# Mutating a nanobody against a DUF1871 family protein

Our target was a DUF1871 family protein from Streptomyces globisporus.

Target sequence: MRTGTGLTEKNLRRLLNEWDPIGVADDVPDEYDCMLAPLLGRLRRGADQAEIADFLRTELVEHFGLTPVPSQPEAMAGRLVALKAEDA

Starting nanobody, numbered sequentially along the chain: QVQLVESGGGLVQAGDSLRLSCAASGRAFSSAIMGWFRQALGKEREFVAVILGIGGSTYYTDSVKGRFTISRDNAKNTVYLQMNSLKPEDTAVYYCARGRHYNIRGYPEISSYAYWGQGTQVTVSS

Folding the sequences together gives this model.
């Protein structure tokens, strides 16, 4: 049985904070919490890696003011989709 | 911890310019969202301007667009508000604020800011 796996807010927050695209998770551990509900909803509905990557890209640009870094959102999206598979 | 100290306020005439400064302490200033709010006598504190740490984007309330410019100097941990073409309706106490988060969600709302200075008075006579 895998500890710390599965599609939960706790596990999503952990992965988002490990990802930490703006480098502030140590200072503000709830910085990315605004993404939790939208990600949970999308992942539970069966969103694929491409849809999740697009969501992450949009968040970085619109709410964080970043120029997207294409490979980072795709890799992170893959990890999030993998959490859903671990629930199955 | 985070401390914010405003300076540069004063009494000026309509049409004059004034630059406010906000000396900030605390970690990660260069990434922090910094804003200016103001409160006129008998009114609620209102949003004036915000500058993001990341990307440096700026946003202003409509009444100051084209007249006020927010900027930051990360080497000095200082935020500025350059106020040009001042009007009597700009009379207020001006407050520097630092965001709780580093993203721009809710930036015009007072509740989005965790740290505040004590304010500096700007008075514009007609």
């Amino acid at each position: 049985m895998r500890t710390g796996t599965g599609l939960t807010e706790k596990n999503l927050r952990r992965l988002l904070n490990e990802w930490d695209p703006i480098g502030v998770a140590d200072d503000v551990p709830d910085e990315y919490d605004c993404m939790l509900a939208p990600l949970l909803g999308r992942l539970r509905r069966g969103a694929d890696q491409a849809e999740i990557a697009d969501f992450l890209r949009t968040e970085l640009v619109e709410h964080f003011g970043l120029t997207p870094v294409p490979s980072q959102p795709e890799a992170m999206a893959g990890r999030l989709v993998a959490l859903k598979a671990e629930d199955a | 911890q985070v401390q914010l100290v405003e300076s540069g306020g004063g009494l000026v005439q309509a049409g004059d310019s004034l630059r406010l400064s906000c000396a900030a302490s605390g970690r990660a200033f260069s990434s922090a969202i910094m804003g200016w709010f103001r409160q006129a006598l008998g009114k609620e504190r209102e949003f004036v301007a915000v500058i993001l740490g990341i990307g440096g984007s700026t946003y202003y309330t409509d009444s100051v667009k084209g007249r006020f410019t927010i900027s930051r100097d990360n080497a000095k941990n200082t935020v500025y508000l350059q106020m040009n073409s001042l009007k009597p309706e700009d009379t207020a106490v001006y407050y520097c604020a630092r965001g709780r988060h580093y993203n721009i969600r809710g930036y015009p709302e007072i509740s989005s800011y965790a740290y505040w200075g004590q304010g500096t008075q700007v008075t514009v006579s007609s």

All the structures and outcomes here came from computation, and nothing was measured.

## Round 1: R100Q/R105H

In the R100Q/R105H variant, predicted recognition of the target was far poorer than in the starting design, our first template. Both arginines sat in the binder's CDR3 loop. Arg100 had formed a salt bridge with the target's Asp30, while Arg105 had bridged to Glu59, hydrogen-bonded to His63 and touched Cys34. The variant could not be placed reliably, perhaps because glutamine and a mostly neutral histidine offer acidic residues little charge.

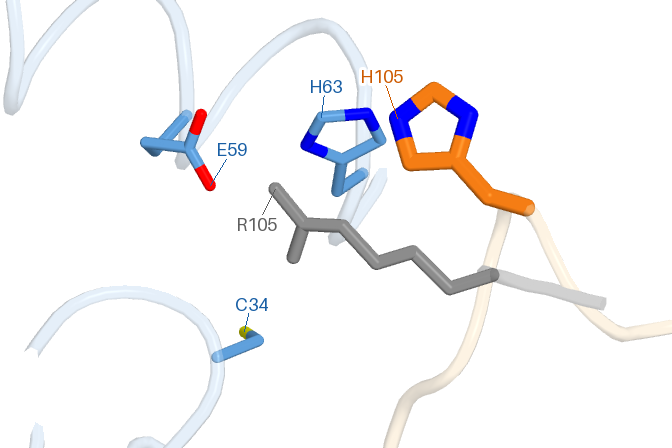
R105H overlaid on the earlier pose, with the old side chain gray, the new one orange, and target Cys34, Glu59 and His63 blue. Here and below, any dashes link polar atoms that lie close in one sampled model; the text follows the consensus of the predictions, so the two can differ.

## Round 2: H101R/Y102F

With H101R/Y102F, the binder was expected to grip more loosely than the template. In CDR3, His101 had hydrogen-bonded to the target's Asp30 and rested against Glu31. Tyr102 had lain against the target's Ile22, Val24, Val28 and Glu31, with a hydrogen bond to Asp27. No trustworthy pose emerged, so we could not tell whether the longer arginine or the missing hydroxyl mattered more.

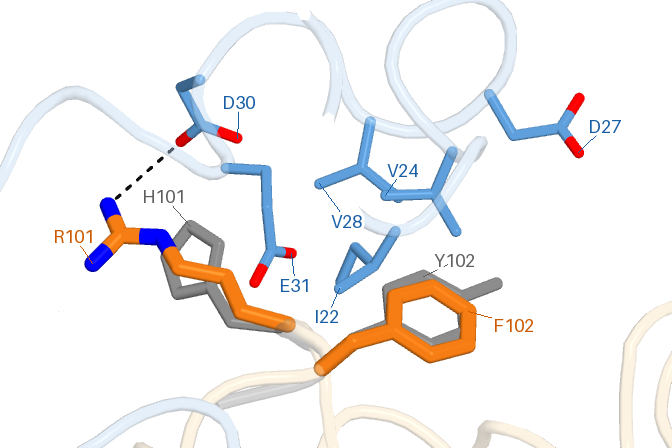
H101R/Y102F beside target Ile22, Val24, Asp27, Asp30 and Glu31.

## Round 3: H101L/R105K

Next came H101L/R105K, and the predicted outcome was a steep decline, again without a dependable pose. Leucine cannot reproduce the binder histidine's hydrogen bond to target Asp30. Lysine keeps arginine's charge but lacks its flat, branched tip. Preserving the charge at 105 was not enough in this pairing.

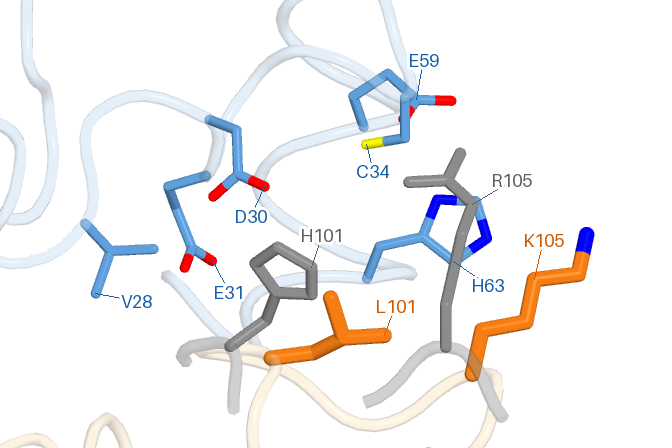
H101L/R105K overlaid on the earlier pose, near target Asp30, Glu31, Glu59 and His63.

## Round 4: H101R/N103S

H101R/N103S strongly disfavored binding in the model. The binder's Asn103, also in CDR3, had hydrogen-bonded to the target's Glu31 and nestled against His63 and Phe64. The variant's placement was uncertain. Since His101 had now been replaced in several losing designs, we could suspect that even a positive charge was a poor substitute for it.

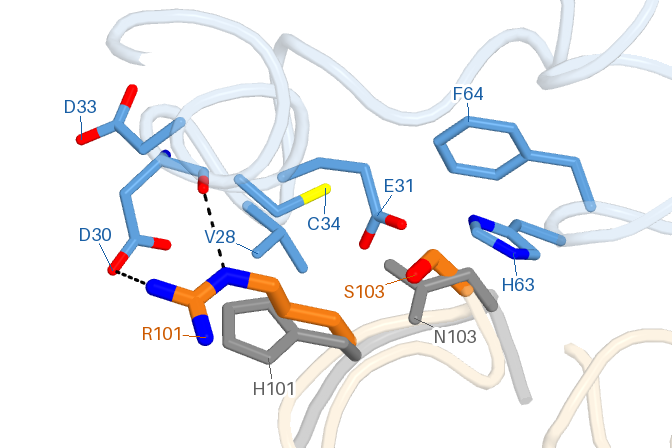
H101R/N103S near target Asp30, Glu31, His63 and Phe64.

## Round 5: Y102W/N103D

After Y102W/N103D, the binder was predicted to hold on far more loosely than the template. Tryptophan may have been too bulky for the spot by target Ile22 and Val24, and aspartate may have been repelled by target Glu31. Without a credible pose, both ideas remained inferences.

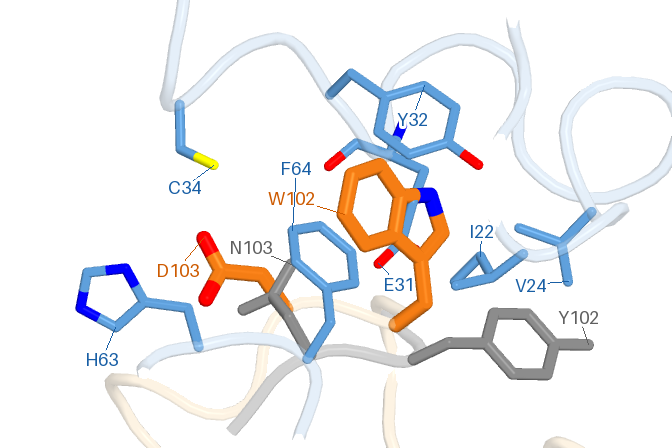
Y102W/N103D overlaid on the earlier pose, near target Ile22, Val24, Glu31 and His63.

## Round 6: A28Y/G55N

Incorporating A28Y/G55N boosted predicted affinity. The binder's Ala28 in CDR1 had made no lasting contact, whereas Tyr28 hydrogen-bonded to target Asp26 and leaned against Asp27. In CDR2, Gly55 had only grazed target Gly65, whereas Asn55 settled against it and hydrogen-bonded to its backbone.

The binder's Asn103 lost its contact with target His63, but filling out two underused positions apparently outweighed that. The pair shared the credit, and this became the template.

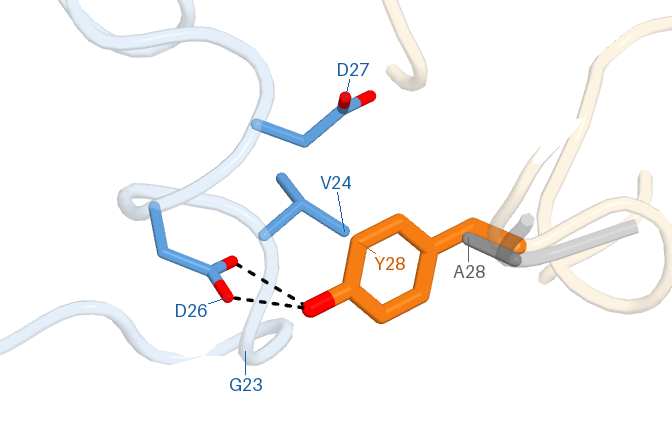
A28Y beside target Gly23, Val24, Asp26 and Asp27.

## Round 7: L52N/Y102F

In the L52N/Y102F variant, modelled recognition improved over the template. The binder's Leu52 in CDR2 had lacked a steady partner, while Asn52 brushed the target's Phe64 and Gly65. Phe102 gave up tyrosine's contacts with target Asp27 and Val28, but stayed against Ile22, Val24 and Glu31 and kept its backbone hydrogen bond to Glu31.

Elsewhere, the binder's Tyr28 moved its hydrogen bond from target Asp26 to Asp27, and Asn103 regained His63. Asn55 lost its bond to the target backbone, and Ile104 lost a contact with target Glu62. These trades did not clearly explain the gain, but the hydroxyl at 102 was dispensable here. Both mutations joined the template.

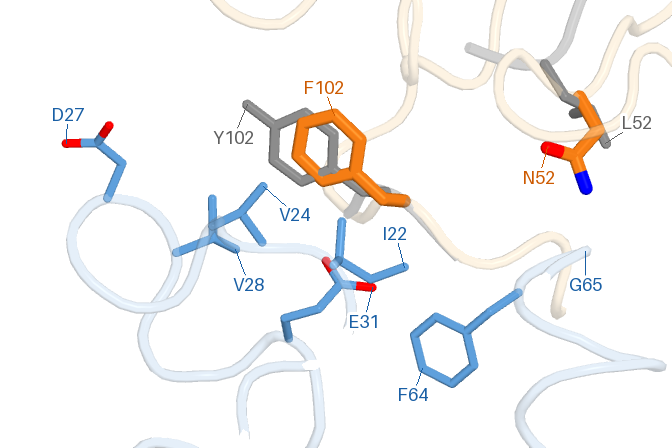
L52N/Y102F with target Ile22, Val24, Glu31, Phe64 and Gly65.

## Round 8: R27K/N55H

Once R27K/N55H was made, the computed grip was looser than the template's. In the binder's CDR1, Lys27 kept the salt bridge that Arg27 had made with the target's Asp27. His55 stayed against target Gly65 and even added a hydrogen bond to its backbone. The contacts did not account for the decline.

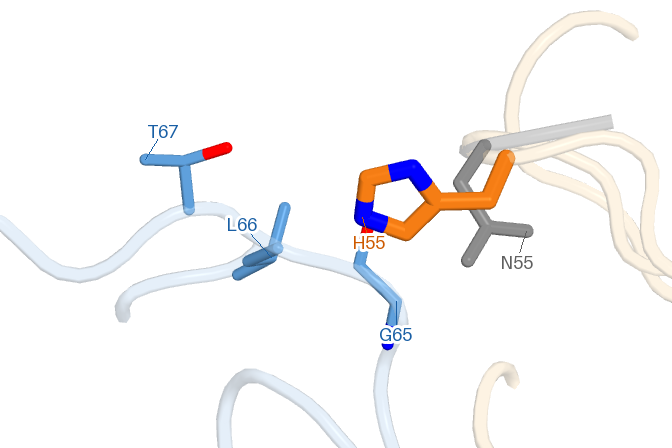
N55H beside target Gly65, Leu66 and Thr67.

## Round 9: N103Y/I104S

For N103Y/I104S, the prediction was a sharp drop in binding. The binder's Tyr103 spread across target Glu31, Cys34, His63 and Phe64, but lost asparagine's side-chain hydrogen bond to Glu31. Next door, Ile104 had pressed against target His63 and joined it through a backbone-to-backbone hydrogen bond, whereas Ser104 scarcely reached it. Bulk at 103 may have pried the loop away, or serine may have been too small and polar to hold it there.

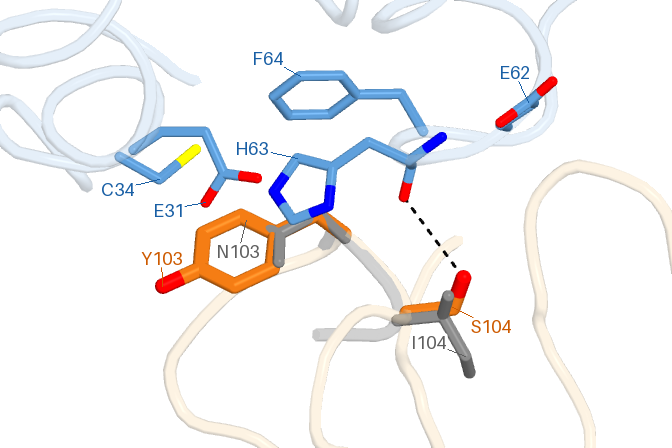
N103Y/I104S among target Glu31, Cys34, His63 and Phe64.

## Round 10: I54V/R100L

I54V/R100L was computed to disfavor binding heavily. The binder's Ile54 in CDR2 had touched target Ile22, Gly65 and Leu66, and the shorter valine no longer reached Ile22. Leu100 exchanged the salt bridge with target Asp30 for a glancing contact with Val28. Losing hydrophobic contact and a charge pair together plausibly explained the size of the fall.

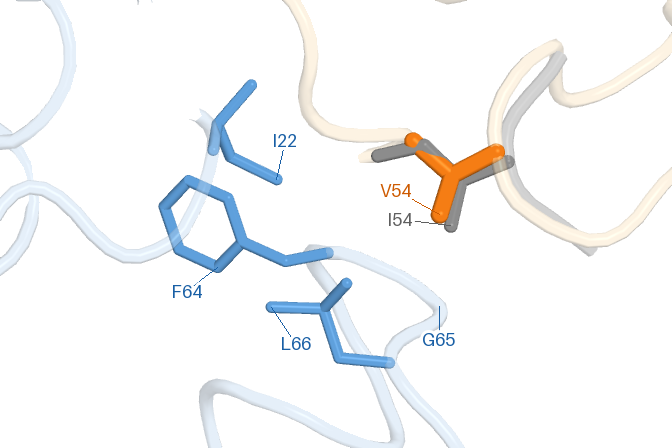
I54V beside target Ile22, Phe64, Gly65 and Leu66.

## Round 11: R100K/N103D

After R100K/N103D, the modelled hold was weaker than the template's. The binder's Lys100, though positive, missed target Asp30 and only skimmed Val28. Asp103 kept the backbone hydrogen bond to target Glu31 but lost the side-chain one, as expected between two acids. The binder's Ile54 picked up target Phe64, while Ile104 lost its packing against His63. Either mutation could have hurt the match to this acidic surface.

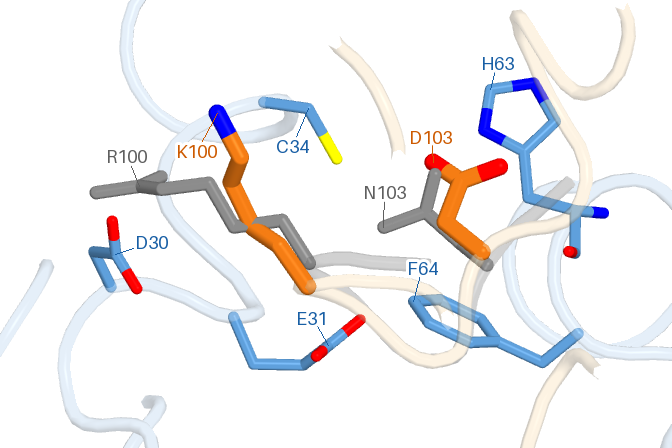
R100K/N103D near target Asp30, Glu31, His63 and Phe64.

## Round 12: N55H

Incorporating N55H alone reduced predicted affinity. The binder's His55 rested against target Gly65 just as Asn55 had, this time without the backbone hydrogen bond seen in round 8. The contacts offered no explanation, but histidine was evidently less suitable than asparagine here. It might therefore have caused the earlier decline without any help from R27K.

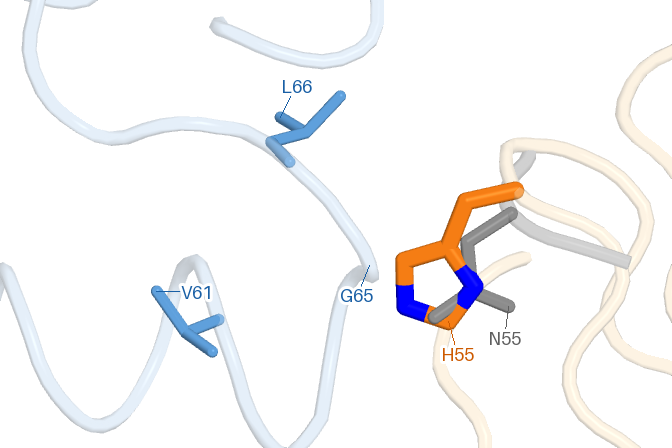
N55H with target Val61, Gly65 and Leu66.

## Round 13: I54R/I104A

In the I54R/I104A variant, predicted recognition was poorer than in the template. The binder's Arg54 still met target Ile22, Gly65 and Leu66, and Ala104 kept both the backbone bond and the contact with target His63. The partners were unchanged, so they did not explain the result. Possibly a charged group suited the greasy patch poorly, or alanine covered too little of the histidine.

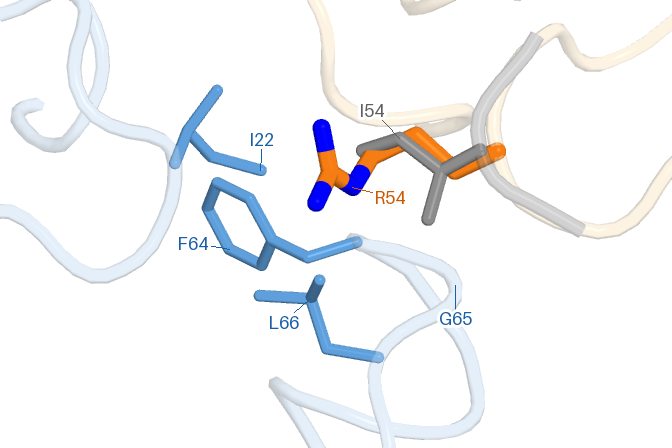
I54R against target Ile22, Phe64, Gly65 and Leu66.

## Round 14: R27Y/N52V

With R27Y/N52V, the binder was expected to grip less tightly than the template. Its Tyr27 only brushed target Asp27 and Val28, where arginine had made a salt bridge. Val52 lost asparagine's light touch on target Phe64 and Gly65, and Asn103 slipped off His63. The missing charge pair was a plausible cause, though it was not tested alone.

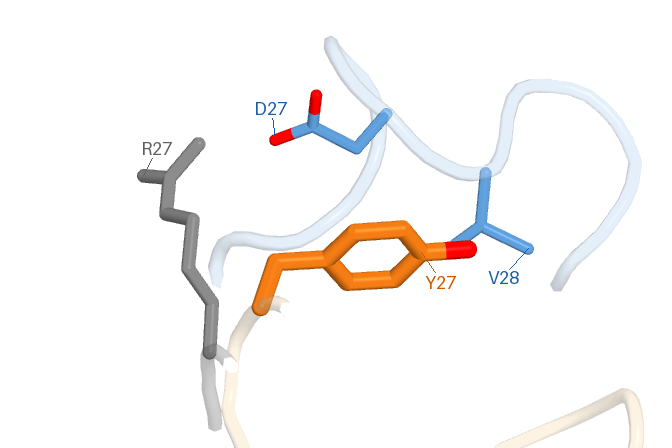
R27Y beside target Asp27 and Val28.

## Round 15: I54V/I104L

Changing both isoleucines, with I54V/I104L, brought a decline in computed binding. The binder's Val54 again fell short of target Ile22. Leu104 kept the backbone bond to target His63 but no longer packed against it. Both mutations were conservative, which suggested that length or branching mattered, beyond simply being hydrophobic.

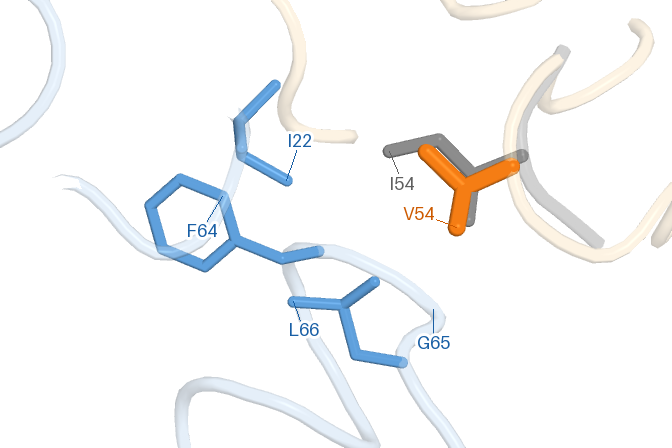
I54V with target Ile22, Gly65 and Leu66.

## Round 16: H101Y/R105D

H101Y/R105D strongly disfavored predicted binding, and no convincing pose was found. Tyrosine put a larger ring where the binder's His101 had bonded to target Asp30. Aspartate put a negative charge where Arg105 had paired with target Glu59, making repulsion a reasonable guess.

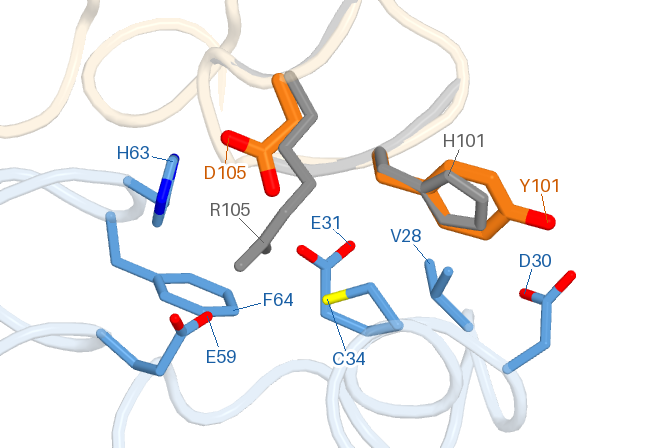
H101Y/R105D overlaid on the earlier pose, near target Asp30, Glu31, Glu59 and His63.

## Round 17: N103S

After N103S, the binder was predicted to hold on about as tightly as the template, which stayed in place. Ser103 lost asparagine's hydrogen bonds to target Glu31, but bonded to the backbone of His63 and remained against His63 and Phe64. The bonds to Glu31 thus looked replaceable. This also pointed toward H101R as the trouble in round 4, although that round used an earlier template.

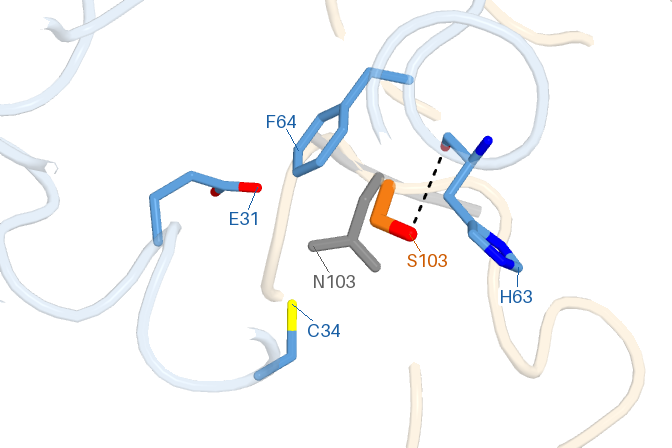
N103S among target Glu31, Cys34, His63 and Phe64.

## Round 18: N55Y/R100Y

Incorporating N55Y/R100Y cut expected affinity sharply and left the binder's position unresolved. One bulky ring replaced the binder's Asn55 beside target Gly65, where histidine had already fared poorly. The other removed the charge that had paired with target Asp30. Either could have contributed.

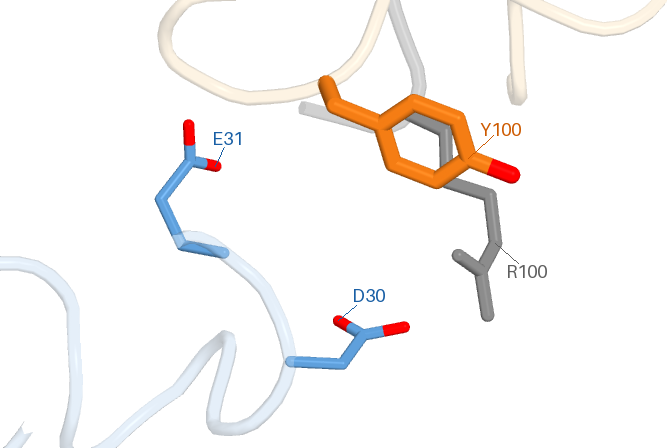
R100Y overlaid on the earlier pose, beside target Asp30 and Glu31.

## Round 19: N103G

In the N103G variant, predicted recognition improved over the template, and we kept the mutation. The binder's Gly103 made only faint contact with target Glu31, His63 and Phe64, giving up asparagine's hydrogen bonds. However, the binder's Arg105 gained a backbone hydrogen bond to target His63 while letting go of Cys34.

Glycine allows backbone angles that other residues resist, so it may have let CDR3 settle more comfortably. That reading fitted serine's neutral result and the declines in variants carrying aspartate or tyrosine here.

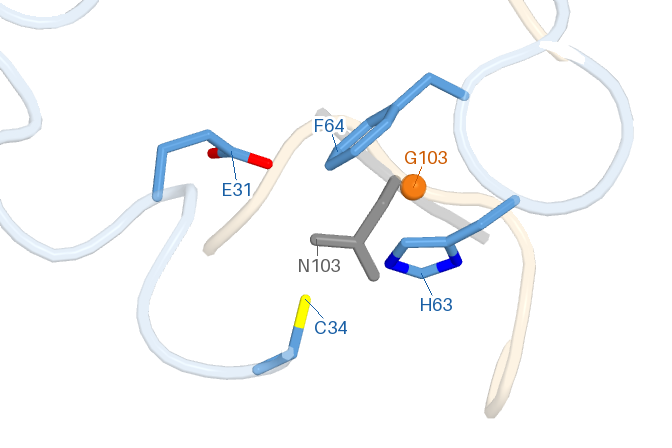
N103G beside target Glu31, Cys34, His63 and Phe64.

## The final design

The best design overall carried A28Y/L52N/G55N/Y102F/N103G. Its predicted binding was far better than that of the starting nanobody, with moderate confidence in the modelled interface.

Final sequence: QVQLVESGGGLVQAGDSLRLSCAASGRYFSSAIMGWFRQALGKEREFVAVINGINGSTYYTDSVKGRFTISRDNAKNTVYLQMNSLKPEDTAVYYCARGRHFGIRGYPEISSYAYWGQGTQVTVSS

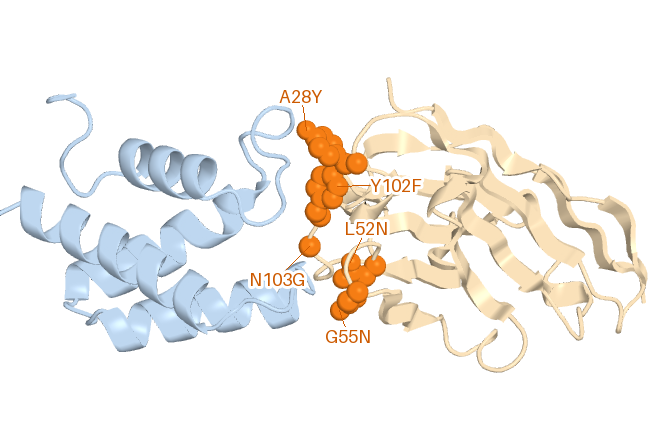
The final complex, with the target pale blue, the binder pale orange, and side chains that differ from the start as orange spheres.

## What the predictions favored

This target presented acidic residues beside small hydrophobic patches, and the predictions favored a binder that served both. In CDR3, that meant His101 bonding to target Asp30, Phe102 against Val24 and Glu31, Ile104 against His63, and Arg105 pairing with Glu59. Position 103 did best as glycine. Every variant that replaced the binder's Arg100 fared worse, although its salt bridge was not among the final design's steady contacts.

In CDR1, the favored residues were Arg27 and Tyr28, both engaging the target's Asp27. In CDR2, they were Ile54, spanning target Ile22, Gly65 and Leu66, and Asn55 beside Gly65, with Asn52 in a marginal role.

The predictions argued against acids at binder positions 103 and 105, rings at 55, and replacing Arg100, His101, Arg105 or the isoleucines at 54 and 104, even with similar residues. Most of those lessons came from paired mutations and were tentative for any one residue. The clearest single-residue preferences were asparagine over histidine at 55, and glycine over asparagine at 103.